Scientist: How does a small helical binder grip a surface where greasy leucine, methionine and alanine side chains lie among charged glutamates and arginines? The target is a bacteriophage protein from Burkholderia.

Target sequence: MRIWTLSEEAEHLAERFRGVPNRKEFATDNSIPGGDAMVYQHITAKRPIGREAAIAYAKAFGCGLEEISPRIALEVMAAAALVGNSKVVNDVAHESTSEKSQKLSPESRALITAIIDADNNGLGAEAFKVLRQTLRLFRGDDQQRLVRGGIEDADH

Starting minibinder: SSERMKKLLKLAEKYLPEEEIKKLRKIDKKYNKALKEYLRKKPKPGSPEDKKSRAQMEKIALEFVIVIFKYLMENN

Computed backbone of the complex, before any changes:
């Protein structure tokens, strides 16, 4: 198996929506971010499926996140793994109940800490280029801004 | 943390090519070795040894995640 292209993600999502008699009602009933208009953009590959939307789709269809987008499932779990590793010392000393205290953005905080740490420890420039590009993709999910417009810095 | 890394590796084994999975397995072994050593030594929280060991484990975890993000960026 492999991750899907953005067009393949759209095709798989469109297939699921073929079984939905009223797409607008489905989007409302399941609180899909951006409503039916966003669903249209996702199933026609006009916009990549974002993290919030992918989670909502998985919940609405009763499937795993990787069944909506293996790409997003890997991204979300990779970010969560960084957060978990930041707490290794605390887990040795105390019981782990931190899942209940996720009112802050632990993934963002852990990723920032990890990036700073990697820079201080001399992690290679190629790795930082990949991290920067990945972070730009994540930022595009929240606001549907001009990030999708594709003007990326060519900095390596 | 070990549980999250294990779940992430299982998901990656399902969707990434074998070449990438081999890299991830090597890094996972490296991480578990460092974690096992950290748990054996039990350095005092905040000590220089504690900070150094935690930084090492965090660097290894970052190496793991970078393999995944690099693949996702290059193939999407």
């Amino acid at each position: 198996m492999r991750i899907w292209t953005l067009s393949e993600e759209a095709e798989h999502l469109a297939e699921r929506f073929r079984g939905v008699p009223n797409r607008k009602e489905f989007a409302t009933d399941n609180s899909i971010p951006g409503g039916d208009a966003m669903v249209y953009q996702h199933i026609t590959a006009k916009r990549p499926i974002g993290r919030e939307a992918a989670i909502a789709y998985a919940k609405a269809f009763g499937c795993g996140l990787e069944e909506i987008s293996p790409r997003i499932a890997l991204e979300v779990m990779a970010a969560a793994a960084l957060v978990g590793n930041s707490k290794v010392v605390n887990d040795v000393a105390h019981e782990s109940t931190s899942e209940k205290s996720q009112k802050l953005s632990p993934e963002s905080r852990a990723l920032i800490t990890a990036i700073i740490d990697a820079d201080n420890n001399g992690l290679g420039a190629e790795a930082f280029k990949v991290l920067r590009q990945t972070l730009r993709l994540f930022r595009g999910d929240d606001q549907q801004r001009l990030v999708r417009g594709g003007i990326e810095d060519a900095d390596h | 943390s070990s549980e999250r890394m294990k779940k992430l590796l299982k998901l990656a084994e399902k969707y990434l090519p074998e070449e990438e999975i081999k890299k991830l397995r090597k890094i996972d072994k490296k991480y578990n070795k460092a974690l096992k050593e950290y748990l054996r030594k039990k350095p005092k929280p905040g000590s220089p040894e504690d900070k150094k060991s935690r930084a090492q484990m965090e660097k290894i975890a970052l190496e793991f995640v970078i393999v995944i993000f690099k693949y996702l960026m290059e193939n999407n």

Colleague: It must cover nonpolar surface without stranding charges away from water. Initially, binder helices 1 and 3 lie against the target's helical stretch from Pro70 to Asn85 and its N-terminus. All structures and binding changes here come from a model's prediction and rating of each interface, not from measurement.

Scientist: What does F69M, in helix 3, do?

Colleague: Computed binding goes up, and this becomes the working design. Phe69 lies against target Glu75, Ala78, Leu131 and Phe138, whereas Met69 meets target Glu75 and Val130 in a shifted pose. A flexible chain may fit between these helices more easily than a rigid ring.

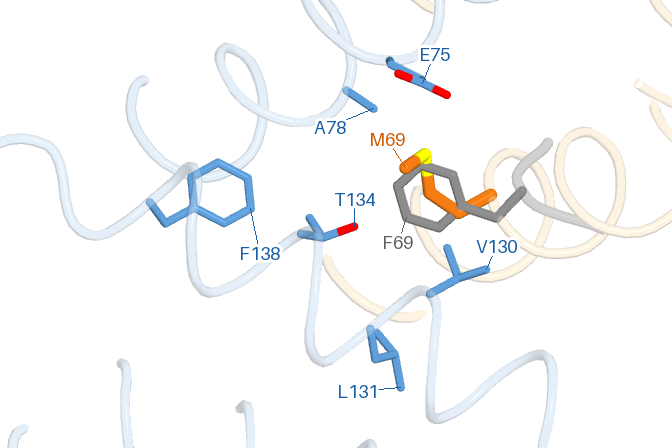
F69M is shown near target Glu75 and Val130, with the old side chain gray, the new one orange and target residues blue. The close-ups each come from a single predicted structure, whose polar contacts are dashed; the discussion ignores those that don't recur across predictions.

Scientist: And L11K, in helix 1?

Colleague: It ranks far lower. Leu11 rests on target Ala73, Leu74 and Met77, and with lysine the model finds no reliable placement for the binder. Burying a charge on that nonpolar patch is probably costly.

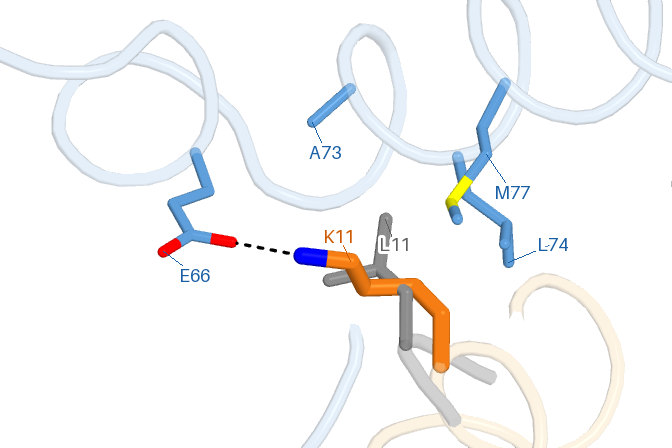
L11K appears beside target Ala73, Leu74 and Met77.

Scientist: What about E58Q+A61I, both in helix 3?

Colleague: The pair is favored by the calculation and is kept. Ala61 reaches only target Asn85, while Ile61 also covers target Ala81 and Leu82. Glu58 only grazes the target, but Gln58 settles against its Ala114 as the binder moves. Added nonpolar coverage plausibly helps, though neither substitution can be credited alone.

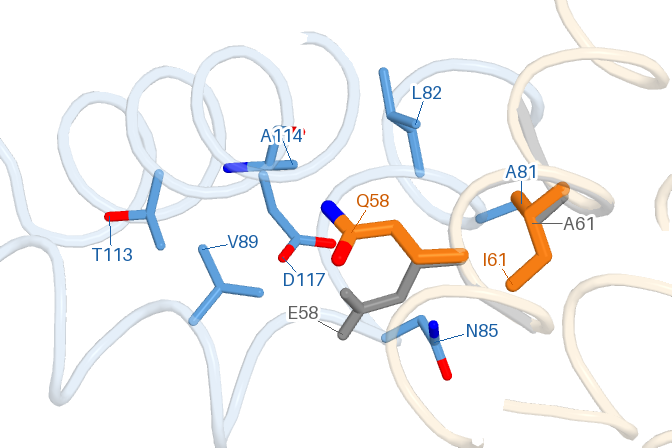
E58Q+A61I is drawn with target Ala81, Leu82, Asn85 and Ala114.

Scientist: How does R54I+L72A fare, at opposite ends of that helix?

Colleague: It is far inferior by the score. Arg54 touches target Val88, and Leu72 spans target Ile3 and Leu74; the variant has no dependable pose. Alanine may be too short to span that pair, but losing the arginine could matter too.

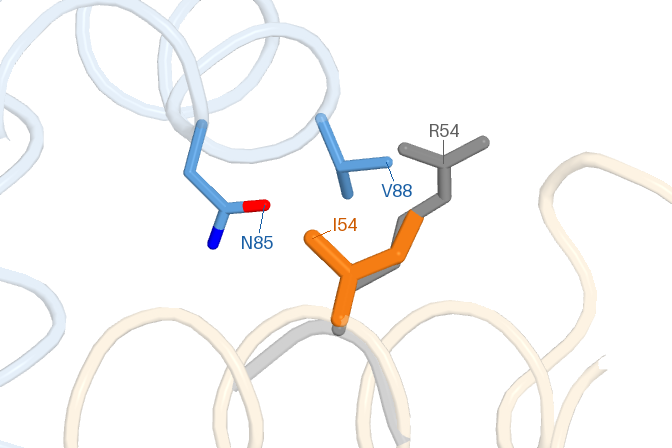
R54I is overlaid on the earlier pose near target Asn85 and Val88.

Scientist: Suppose the step is L8A+K59Q, in helices 1 and 3?

Colleague: Computed binding drops sharply, and the docking becomes uncertain. Leu8 covers target Met77 and Ala78, while Lys59 only skims target Asn121 and Gly122. I suspect the lost leucine bulk, although the two effects aren't separated.

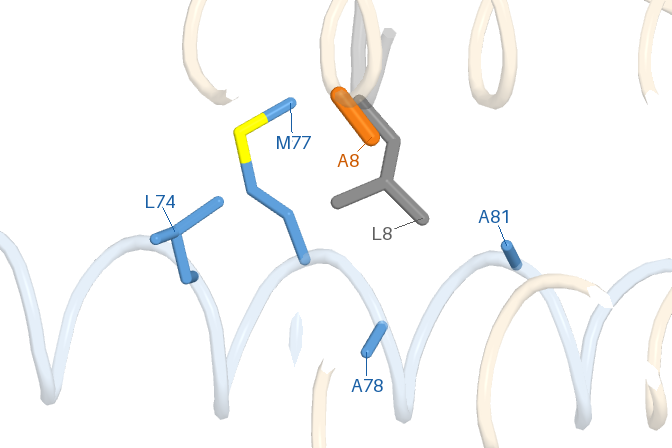
L8A is overlaid on the earlier pose beside target Met77 and Ala78.

Scientist: What happens with I61H?

Colleague: It ranks lower, so Ile61 stays. Histidine hydrogen-bonds to target Asn85 but gives up target Ala81 and Leu82. The new bond, even with contacts gained elsewhere, apparently doesn't repay that nonpolar packing.

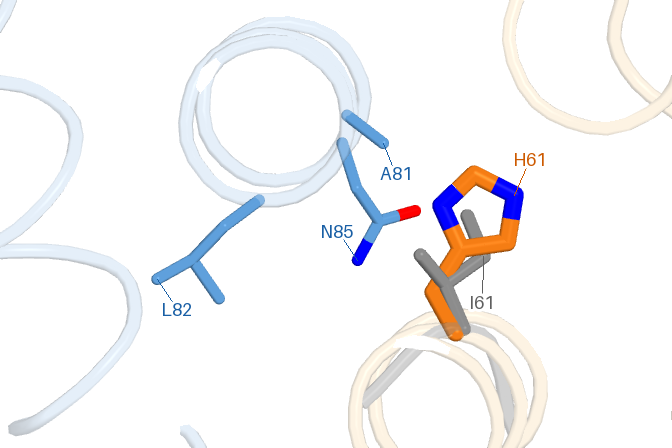
I61H is shown with target Ala81, Leu82 and Asn85.

Scientist: And L72K by itself?

Colleague: That variant is much less likely to bind, by the model. No convincing complex forms once lysine replaces the leucine on target Ile3 and Leu74. This isolates position 72 and suggests that it needs a hydrophobic side chain, since length alone doesn't suffice.

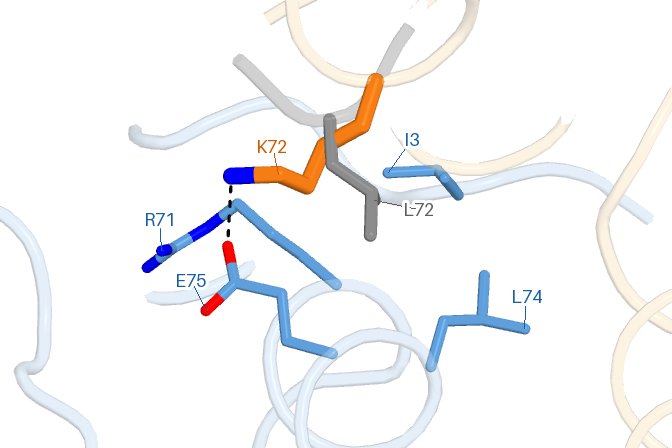
L72K appears among target Ile3, Arg71, Leu74 and Glu75.

Scientist: What of R4N+M73E, near the binder's two ends?

Colleague: The ranking is about the same, and the pair isn't adopted. Asn4 keeps target Ala81 but loses target Ala80. Met73 touches target Gln133 and Leu137, whereas Glu73 merely brushes target Val130. Those contacts may be minor, or offset by new ones such as binder Ile66 on target Leu123.

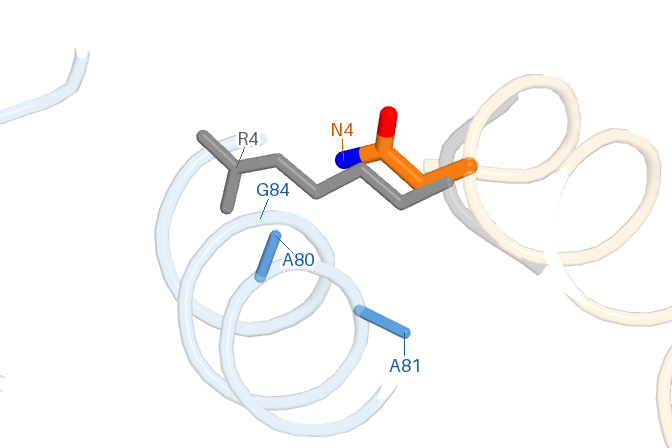
R4N is drawn beside target Ala80, Ala81 and Gly84.

Scientist: How about L11W+P17Q, in helix 1 and the following loop?

Colleague: The calculation strongly disfavors it and cannot place the binder with confidence. Leu11 nestles among target Glu66, Ala73, Leu74 and Met77, where tryptophan may be too large. Pro17 has no lasting target contact, but replacing it could loosen the loop.

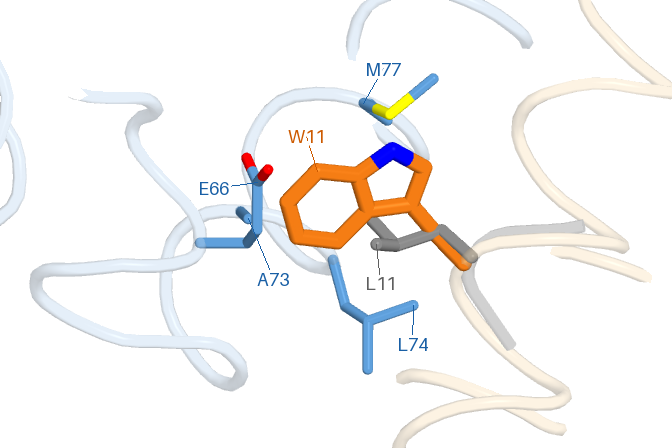
L11W is overlaid on the earlier pose among target Glu66, Ala73, Leu74 and Met77.

Scientist: Back in helix 3, what does M69T+L72N give?

Colleague: Computed binding goes down. In a shifted pose, position 69 trades target Glu75 and Thr134 for Ala127 and Val130. Asn72 hydrogen-bonds to target Glu75 and the backbone of target Arg71, but leaves the leucine's partners, Ile3 and Leu74. Polar bonds seem a poor exchange here, though either substitution could be responsible.

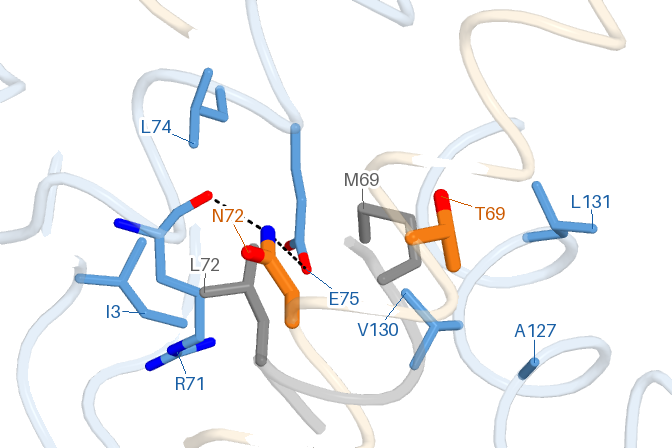
M69T+L72N is shown with target Ile3, Arg71, Leu74, Glu75 and Val130.

Scientist: And N76W, at the binder's C-terminus?

Colleague: It is superior by the score and joins the working design. Asn76 touches only target Arg71. With the pose adjusted, Trp76 also lies against target Ile3, Thr5, Leu6, Glu9 and Pro48, and hydrogen-bonds to the backbone of target Trp4. Its broad ring probably anchors this end of the binder.

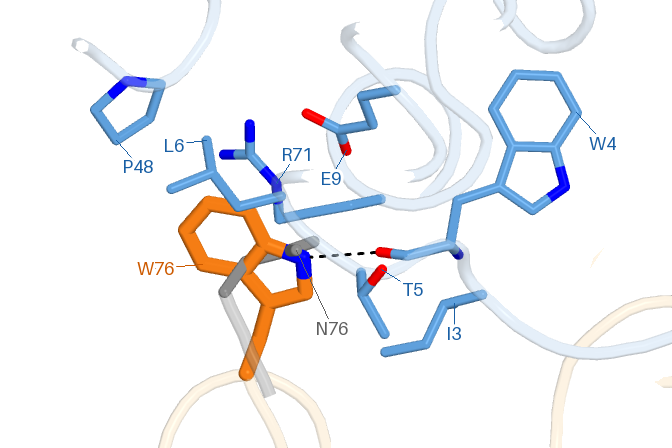
N76W appears with target Ile3, Trp4, Leu6, Pro48 and Arg71.

Scientist: What does D50E+Q56E do, early in helix 3?

Colleague: Computed binding is essentially unchanged, so the working design stands. Neither position holds a steady contact with the target before or after, which may explain the indifference.

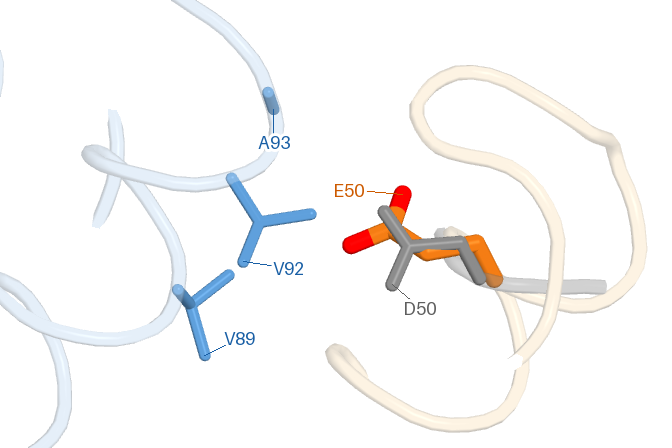
D50E is drawn with target Val89, Val92 and Ala93.

Scientist: And K70Y, farther along?

Colleague: It is disfavored by the calculation. Neither lysine nor tyrosine engages the target consistently. The binder shifts and even gains contacts elsewhere, so the contacts don't explain this result.

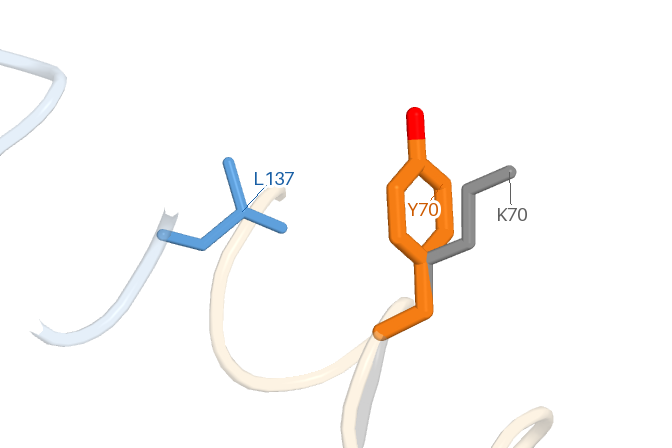
K70Y is shown with target Leu137.

Scientist: What about K7R, in helix 1?

Colleague: It ranks about level, and Lys7 stays. Both side chains are positive and only glance off target Met77, so the interface chemistry hardly changes.

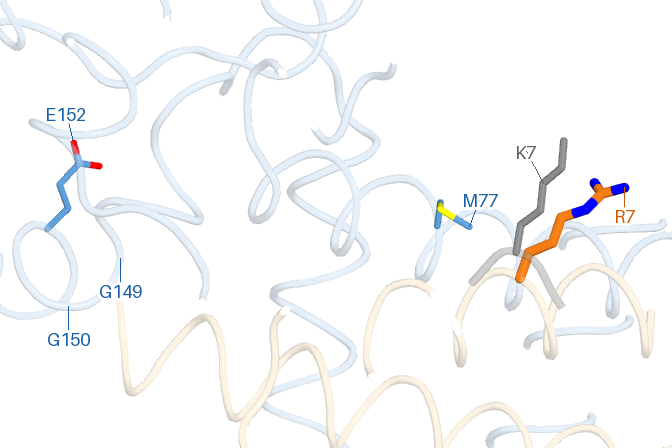
K7R appears near target Met77.

Scientist: How does R4N+L62F compare?

Colleague: It is about as likely to bind, by the model, and isn't kept. Asn4 again loses target Ala80. In helix 3, Phe62 retains leucine's contact with target Leu82 and adds target Ala114 and Leu123. The effects may both be small, or may cancel.

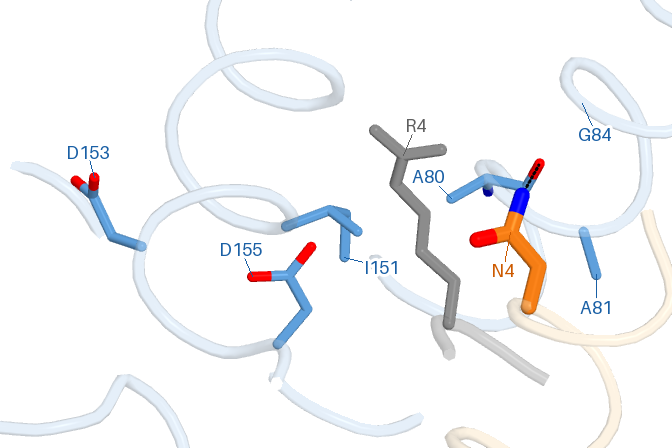
R4N is shown near target Ala80 and Ala81.

Scientist: And Y71L, late in helix 3?

Colleague: Computed binding falls steeply. Tyr71 leans on target Ile3, and with leucine no trustworthy pose emerges. Being hydrophobic is apparently not enough; the ring's reach or shape may matter.

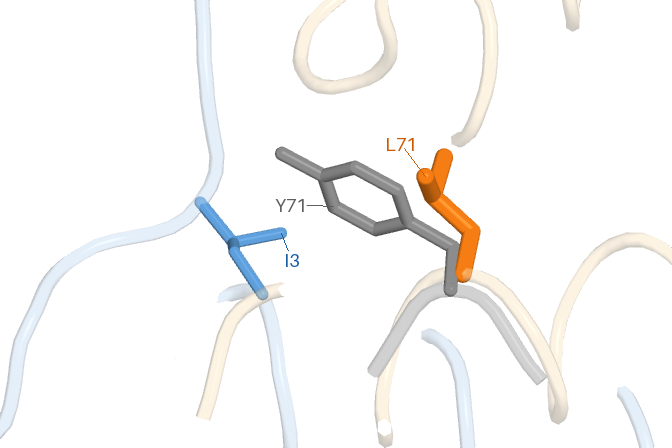
Y71L is drawn beside target Ile3.

Scientist: What comes of M69F+L72R?

Colleague: It is inferior by the score. The pose moves, and Phe69 keeps target Glu75 while exchanging target Val130 for Ala78 and Thr134. Arg72 forms a salt bridge with target Glu75, but sits near the target's positive Arg71 and abandons its Ile3 and Leu74. Repulsion and lost packing may outweigh the bridge, and the restored phenylalanine may contribute.

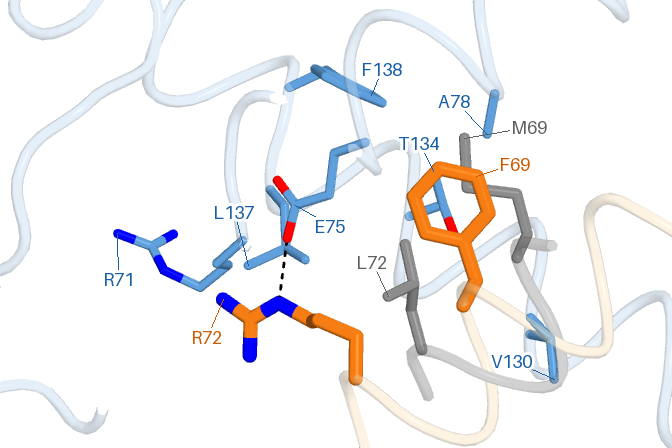
M69F+L72R appears with target Arg71, Glu75, Ala78 and Thr134.

Scientist: Which design is best overall?

Colleague: The one carrying E58Q+A61I+F69M+N76W, which ranks far higher than the start and has a confidently predicted interface.

Its sequence: SSERMKKLLKLAEKYLPEEEIKKLRKIDKKYNKALKEYLRKKPKPGSPEDKKSRAQMQKIILEFVIVIMKYLMENW

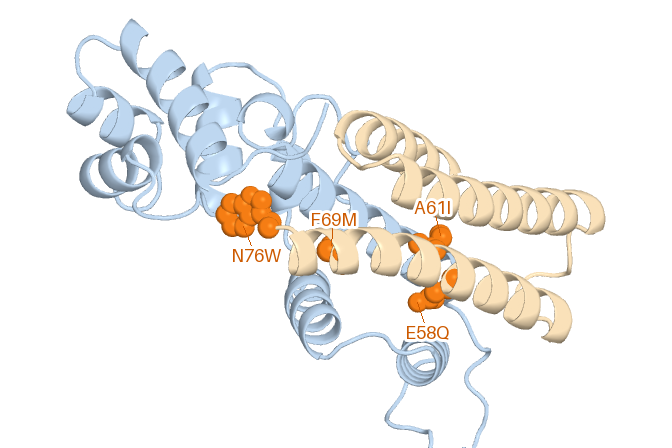
The whole complex shows the target pale blue, the binder pale orange and the side chains that differ from the start as orange spheres.

Scientist: So what does this target want from a binder?

Colleague: The predictions favor well-fitted nonpolar side chains along the target's Ala73 to Leu82 stretch. From the binder, that means Leu11 and probably Leu8 in helix 1, with branched Ile61 and flexible Met69 in helix 3. Around target Ile3 they favor the binder's aromatic Tyr71, aliphatic Leu72 and large Trp76, which combines broad packing with a bond to the target backbone. Binder Tyr15 also makes a backbone hydrogen bond with target Ile3, and binder Gln58 bonds to target Ser86, though neither is tested alone.

The predictions disfavor lysine at binder positions 11 and 72, leucine at 71 and, for unclear reasons, tyrosine at 70. Paired substitutions also caution against shrinking Leu8 or Leu72, or enlarging Leu11. Conservative changes at the margins do little, while variants that trade nonpolar packing at 61 or 72 for a hydrogen bond or salt bridge rank lower.